Scientist: How does a nanobody grip a site where aromatic side chains sit among charged groups and loop backbone? Covering the rings is favorable, but burying a polar group without a partner is costly.

Colleague: That is the problem posed by this CENP-V/GFA domain-containing protein from Ferrimonas marina. Every structure and effect here comes from comparing computed models, and none is measured.

Scientist: The target sequence is: MLISCHCGRVRVRFPHWPKRLTHCNCSICRRYASLWGYFTYSSLEIDGQEHLQTYVWGDRQIAFCHCRHCGCVTHYRPEPDCPDGRAAVNFQMAESAQVADIPVRRFDGADSWRYLD

The starting nanobody is: QVQLQESGGGLVQAGGSLRLSCAASGNIYSINDVGWYRQAPGKEREFVAAIPHGGILLYADSVKGRFTISRDNAKNTVYLQMNSLKPEDTAVYYCASPLLDYWGQGTQVTVSS

Predicted structure:
């Protein structure tokens, strides 16, 4: 399965559609308005990595990646690189029809670290 | 598959301390976003503590100041230090990565008067 940033330069390939998508309300996720699907980082194939810029913040354990040309937040990955670590793909990059049947759940990343629904 | 294994539960007198451990097995070298939850008999599972990415520590109000969550990335382990234990803390304690839907089997903590 393959989705891309708006300009097409960064392409993310993943092994399966996630069973759910996550809308997180934590400080950084709410600013990105992201819609996360979770994977083991080594399960992802990312083309166009030369077009990525990263933002690393806080305890510096994850890197948020965006296309430097179109600004699209594409995914986040472990920092430092850990192939078995958790990654997240931003499914706002998918066409609406591709994700229409995938439930979206709200996660309280700001306070109680649990799904609200 | 990632497995989460709790240990360190047991029987303790009120005012005492326990340290719970949650070890991730398999090829996981980073145990990010693991939290602790508990369930007393006849009650719903409730949040206890978590270490979200960014290093912000989250605690339920009922445990603030008494419980401390920490992690050791070299051991791929998350800890819950429980001090000043009360009978109301009696529950099965679970560690979990809820974003990946991985839950441990639980460890019993019993606090006697």
């Amino acid at each position: 399965m393959l989705i891309s940033c708006h300009c097409g330069r960064v392409r993310v390939r993943f092994p399966h559609w996630p069973k759910r998508l996550t809308h997180c309300n934590c400080s950084i996720c709410r600013r990105y308005a992201s819609l996360w699907g979770y994977f083991t980082y080594s399960s992802l194939e990312i083309d166009g990595q030369e077009h990525l810029q990263t933002y690393v913040w806080g305890d510096r354990q994850i890197a948020f990646c965006h296309c430097r040309h179109c600004g699209c937040v594409t995914h986040y990955r472990p920092e430092p690189d850990c192939p078995d670590g958790r990654a997240a793909v931003n499914f706002q990059m998918a066409e609406s029809a591709q994700v229409a049947d995938i439930p979206v759940r709200r996660f309280d990343g700001a306070d109680s670290w649990r799904y609200l629904d | 598959q990632v497995q989460l294994q709790e240990s360190g539960g047991g029987l303790v007198q009120a005012g005492g301390s326990l340290r719970l451990s949650c070890a991730a097995s398999g090829n996981i070298y980073s145990i990010n976003d693991v939290g602790w939850y508990r369930q007393a008999p006849g009650k719903e599972r409730e949040f206890v503590a978590a270490i979200p990415h960014g290093g912000i520590l989250l605690y339920a109000d009922s445990v603030k100041g008494r419980f401390t969550i920490s992690r050791d990335n070299a051991k791929n382990t998350v800890y819950l230090q429980m001090n000043s234990l009360k009978p109301e803390d009696t529950a099965v304690y679970y560690c979990a990565s809820p974003l990946l839907d991985y839950w441990g089997q639980g460890t019993q903590v019993t606090v006697s008067s």

Numbering runs sequentially along each chain, without an antibody scheme. Edited residues are always the binder's, and the template is the best design so far. Binder L58, in CDR2, rests against target A110, D111 and W113. What is the verdict on L58S?

Colleague: Predicted to be strongly detrimental, and the model cannot place the binder with confidence. Serine is probably too small and polar to cover that target loop as leucine does.

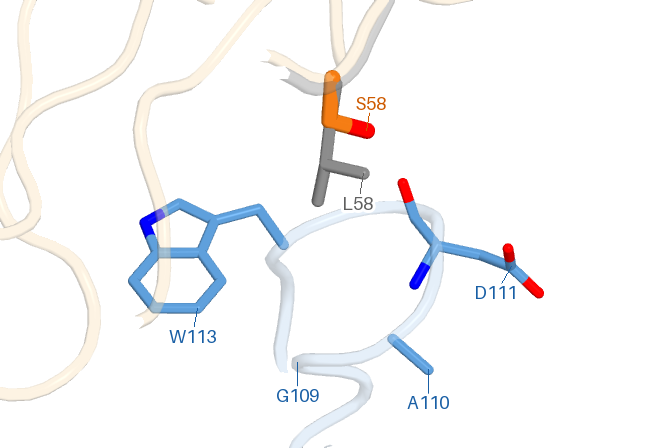
L58S overlaid on the earlier pose near target A110, D111 and W113, with the old side chain gray, the new one orange and target residues blue. Here and below, any dashes link polar atoms that lie close in one sampled model; the text counts only contacts that most of the models share.

Scientist: In CDR1, Y29 touches target C82, while in CDR2, G55 hydrogen-bonds through backbone to target D59. Would Y29W+G55E+L58N be expected to raise or lower binding?

Colleague: Lower it, most likely. W29 reaches target G85 and R86, and E55 reaches target C26 and S27, but N58 has no stable contact and binder G54 loses its backbone pairing with target D59. Losing leucine may contribute, though the edits cannot be separated.

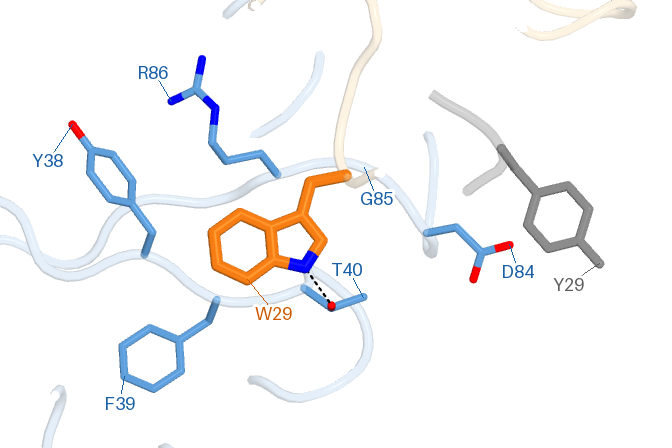
Y29W beside target D84, G85 and R86.

Scientist: G54, in CDR2, makes that backbone pairing with target D59. Is G54K likely to strengthen binding?

Colleague: No, it probably weakens it. Lysine lies against target C29, I62, F64 and Y76, and the pairing passes to binder G55. The likely cost is putting a charge among largely nonpolar groups while reshaping a glycine turn.

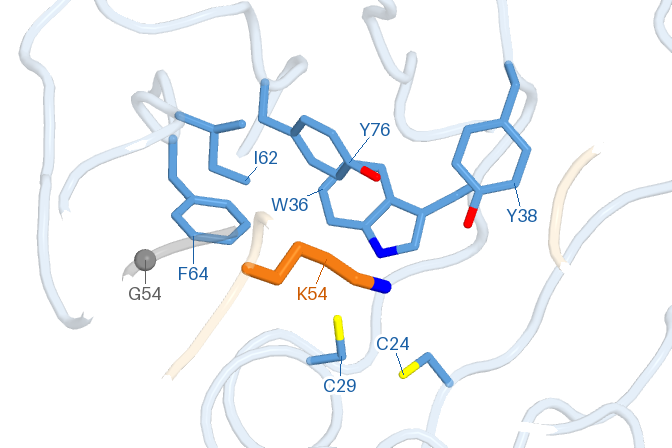
G54K near target C29, I62, F64 and Y76.

Scientist: P52, also in CDR2, sits against target W113. How would P52K change the interaction?

Colleague: It likely wouldn't change it. Lysine still touches W113 and hydrogen-bonds to the backbone of target G109 and A110, but binder L58 slips off W113. Gain and loss may cancel.

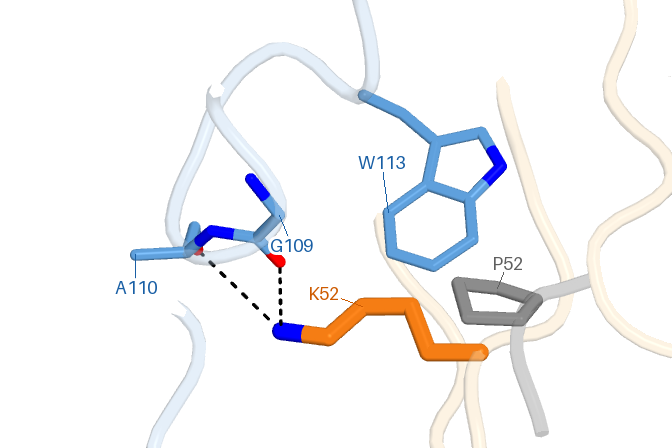
P52K with target G109, A110 and W113.

Scientist: In CDR3, P98 lies against target F107 and W113, and its backbone bonds to target R20. Is the P98L variant a stronger binder than the template?

Colleague: No, it is predicted to be weaker. The R20 bond survives, but leucine leaves both aromatic rings. New CDR1 contacts with target C82 and R86 apparently don't make up for that.

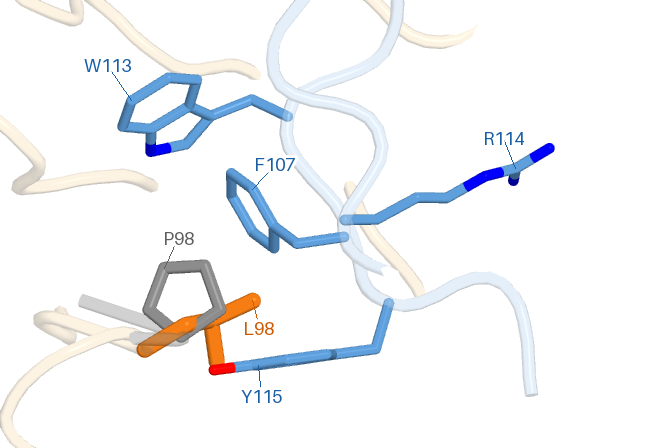
P98L near target F107 and W113.

Scientist: H53 in CDR2 touches target I62, and L99 in CDR3 nestles among target Y38, F107, W113 and Y115. What is the verdict on H53Y+P98M+L99F?

Colleague: Strongly detrimental in the prediction, with no reliable pose to inspect. Three larger side chains may overcrowd the interface, but none can be singled out.

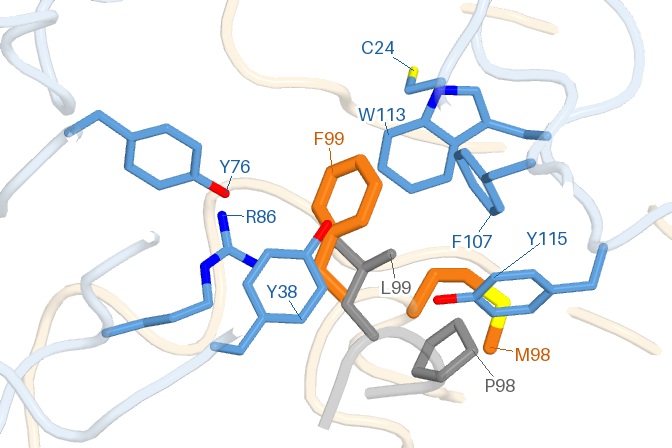
L99F and P98M near target Y38, F107, W113 and Y115.

Scientist: D101, in CDR3, only grazes target R20. Should D101Q raise or lower binding?

Colleague: Lower it, most likely. Glutamine merely brushes target R20 and R105. The contacts explain little, though removing a negative charge near two arginines could sacrifice longer-range attraction.

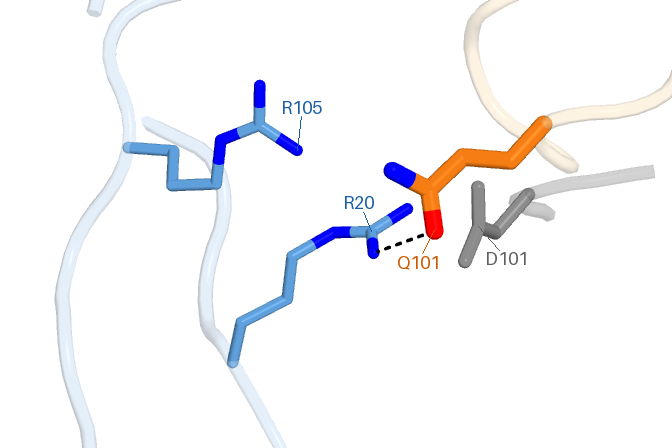
D101Q near target R20 and R105.

Scientist: Binder I28, in CDR1, makes only glancing contact with target D84. Is I28N likely to strengthen binding?

Colleague: Yes, likely, and this variant becomes the template. N28 rests on target T40 and pairs backbone to backbone with D84, while binder L99 gains a backbone bond to target Y115. CDR1 may simply settle better, since a backbone bond does not itself require asparagine.

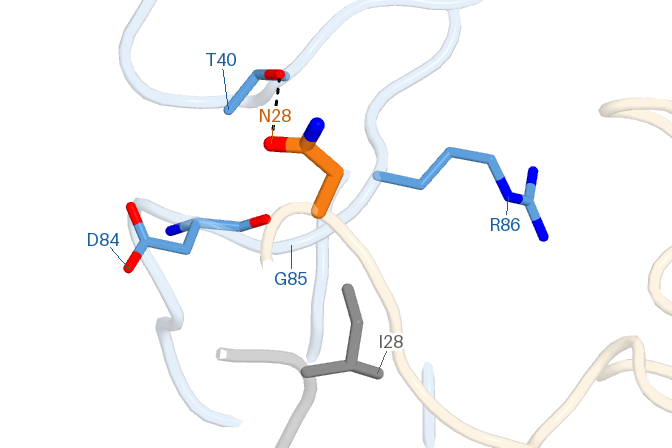
I28N beside target T40 and D84.

Scientist: D33, in CDR1, forms a salt bridge with target R86, and both touches and hydrogen-bonds to target W113. How would D33M change the interaction?

Colleague: It is predicted to weaken it greatly. Methionine touches both residues, but the salt bridge and hydrogen bond disappear. Nonpolar contact probably cannot replace a charge partner for arginine.

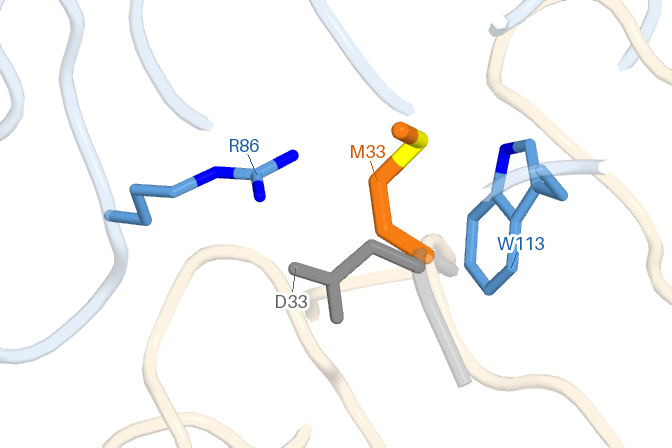
D33M with target R86 and W113.

Scientist: I56, in CDR2, leans on target W57. Is the I56R variant a stronger binder?

Colleague: Yes, stronger in the model, so R56 joins N28 in the template. Arginine hydrogen-bonds to the backbone of target G109 and A110. Its length and hydrogen-bond donors suit exposed carbonyls, which plausibly outweighs binder L58 losing touch with target W113.

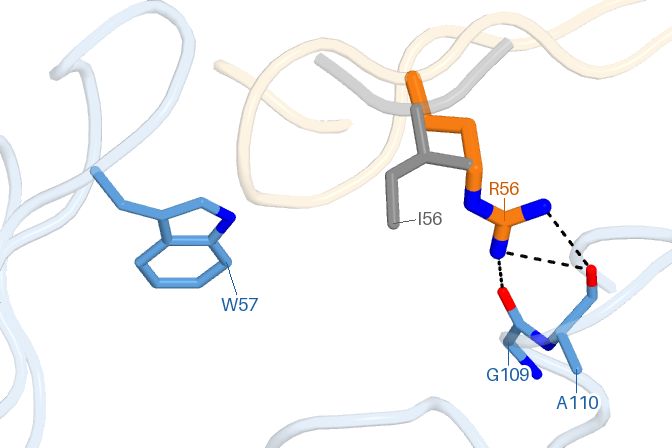
I56R with target W57, G109 and A110.

Scientist: L58 now rests on target A110 and D111. What is the verdict on L58M?

Colleague: Predicted to be strongly detrimental. Methionine touches target D111 and W113, but binder G54 loses its pairing with target D59, and binder H53 leaves target W57. Being hydrophobic seems insufficient here, and leucine's branched shape may hold CDR2 in position.

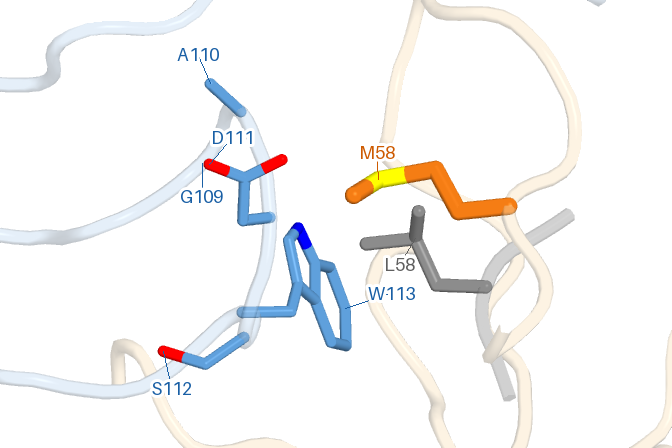
L58M beside target A110, D111 and W113.

Scientist: D33 bridges to target R86, G54 pairs with target D59, and L99 sits between R86 and the target's aromatic rings. Would D33E+G54K+L99T be expected to raise or lower binding?

Colleague: Lower it sharply, most likely, and the pose shifts. E33 keeps the salt bridge, and T99 bonds to R86 but leaves target W113. K54 again lies against target I62, F64 and Y76. That lysine is a suspect, given its result alone, but the others may share the blame.

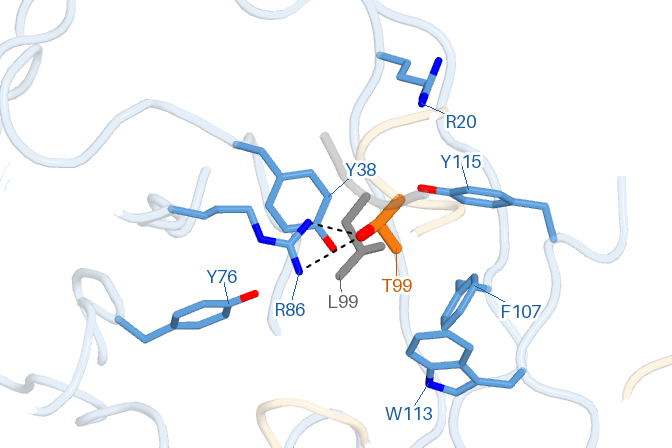
L99T near target Y38, R86, F107 and Y115.

Scientist: R56 bonds to the backbone of target G109 and A110. Is R56Q likely to strengthen binding?

Colleague: No, it probably weakens it a great deal. Glutamine loses those bonds and only skims target W57, and binder L58 leaves target D111. Polarity alone seems inadequate without arginine's reach or charge.

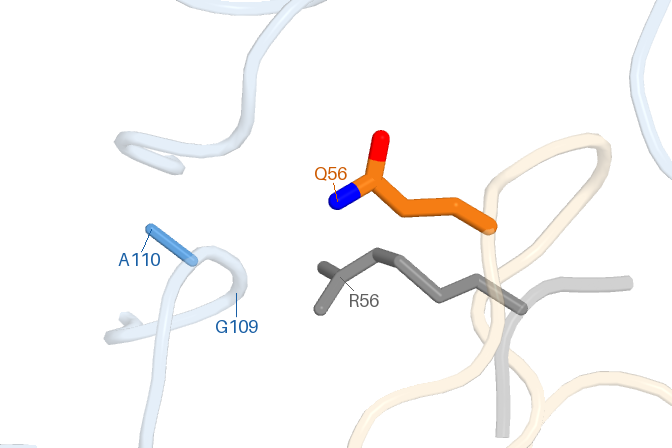
R56Q near target G109 and A110.

Scientist: N28 now touches target D84, P52 touches target W113, and L99 contacts target Y38, R86, F107, W113 and Y115. How would N28V+P52A+L99P change the interaction?

Colleague: It is predicted to strengthen it, and all three edits enter the template. V28 hardly touches the target, A52 stays on W113, and P99 keeps only Y38. Binder P98 gains a backbone bond to R86, and binder L100 settles on Y115. Proline may stiffen CDR3 in a useful shape, but the contacts don't clearly explain the gain, and no edit can take sole credit.

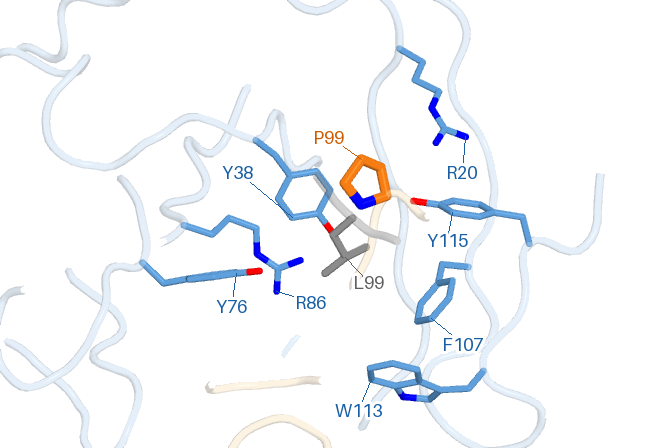
L99P near target Y38, R86 and Y115.

Scientist: H53 now sits among the target's I28, W57, I62, F64 and Y76. Is the H53I variant a stronger binder?

Colleague: No, it is predicted to be about equivalent, so histidine stays. Isoleucine retains target W57, I62 and F64, which suggests that nonpolar packing matters more here than histidine's polar atoms.

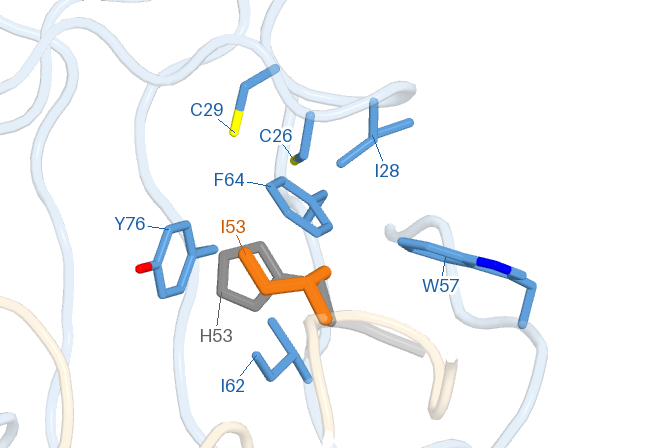
H53I among target I28, W57, I62, F64 and Y76.

Scientist: A52 touches target W113, P98 touches target F107 and W113, and L100 in CDR3 touches target Y115. What is the verdict on A52M+P98F+L100W?

Colleague: Strongly detrimental, by prediction. M52 reaches target G109 and both new rings spread across the target's aromatic patch, yet binder N32 leaves target Q61 and binder H53 leaves target Y76. The combined bulk may push the other loops out of place.

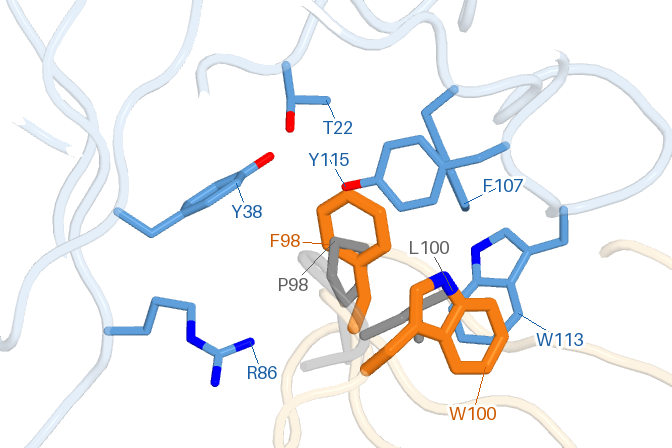
P98F and L100W against target Y38, F107, W113 and Y115.

Scientist: S30, in CDR1, grazes target P78 and C82. L100 rests on target Y115, and D101 now forms a salt bridge with target R20. Should S30G+L100F+D101L raise or lower binding?

Colleague: Lower it, most likely. G30 remains peripheral, F100 finds no lasting contact, and L101 takes over Y115 at the expense of the salt bridge. That lost charge would fit the D101Q result, although it isn't isolated here.

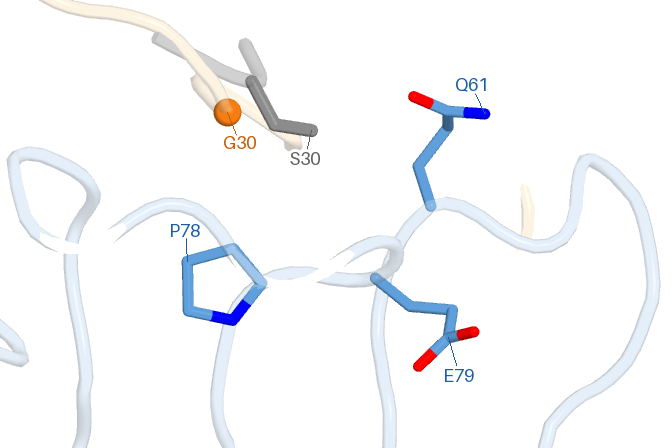
S30G near target Q61, P78 and E79.

Scientist: Besides touching target F107 and W113, P98 bonds through its backbone to target R86. Is P98K likely to strengthen binding?

Colleague: No, probably neutral, and proline stays. Lysine keeps the R86 bond and F107, exchanging W113 for target Y38. Its hydrocarbon stem may preserve the aromatic packing that leucine lost in an earlier template.

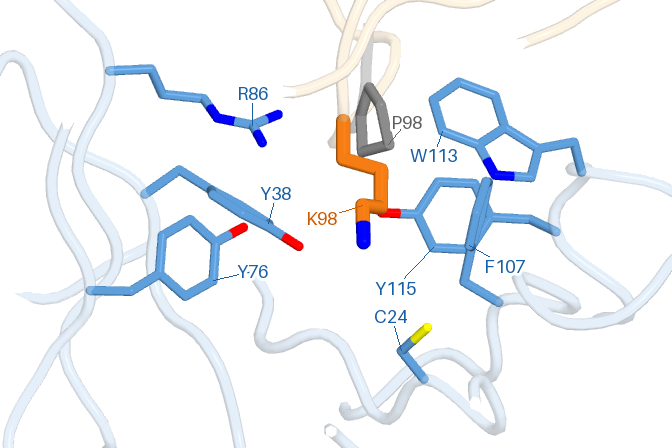
P98K with target Y38, R86, F107 and W113.

Scientist: A52 sits against target W113. How would A52E change the interaction?

Colleague: It is predicted to weaken it severely. Glutamate only brushes target C26, G109 and W113, and binder H53 leaves target Y76. The nearby backbone carbonyls could accept bonds from lysine, but would probably repel a carboxylate.

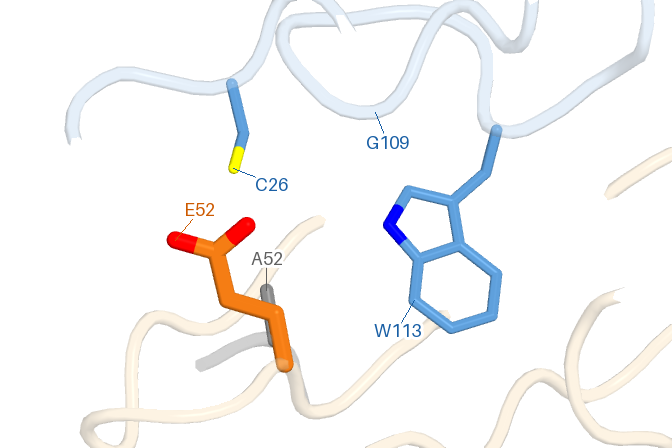
A52E near target C26, G109 and W113.

Scientist: Which design comes out best overall?

Colleague: The template carrying I28V+P52A+I56R+L99P relative to the start. It is predicted to bind far better than the starting nanobody, with a confidently modelled interface.

Its sequence is: QVQLQESGGGLVQAGGSLRLSCAASGNVYSINDVGWYRQAPGKEREFVAAIAHGGRLLYADSVKGRFTISRDNAKNTVYLQMNSLKPEDTAVYYCASPPLDYWGQGTQVTVSS

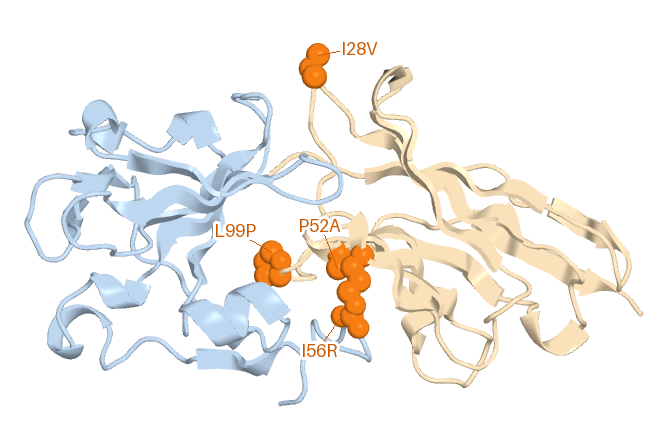
The final complex, with the target pale blue, the binder pale orange and side chains that differ from the start as orange spheres.

Scientist: So what does this target want from a binder?

Colleague: The predictions favor close packing around target W113, supplied by binder F47, A50, A52, L58 and P98, with binder Y37 bonding to its backbone. Leucine is preferred at binder position 58, while 53 accepts histidine or isoleucine against the hydrophobic patch around target I62 and F64. In CDR3, P98, P99 and L100 cover target F107, Y38 and Y115 without needing large rings.

Around that core, the models favor matched polar partners: acidic binder residues at 33 and 101 for target R86 and R20, and arginine at 56 for the backbone around target A110. Target D59 pairs with the backbone of binder G54 and G55 and with the charge of framework R71. The predictions argue against removing the charges at binder positions 33, 56 and 101, placing an acid at 52 or lysine at 54, and enlarging several interface side chains at once.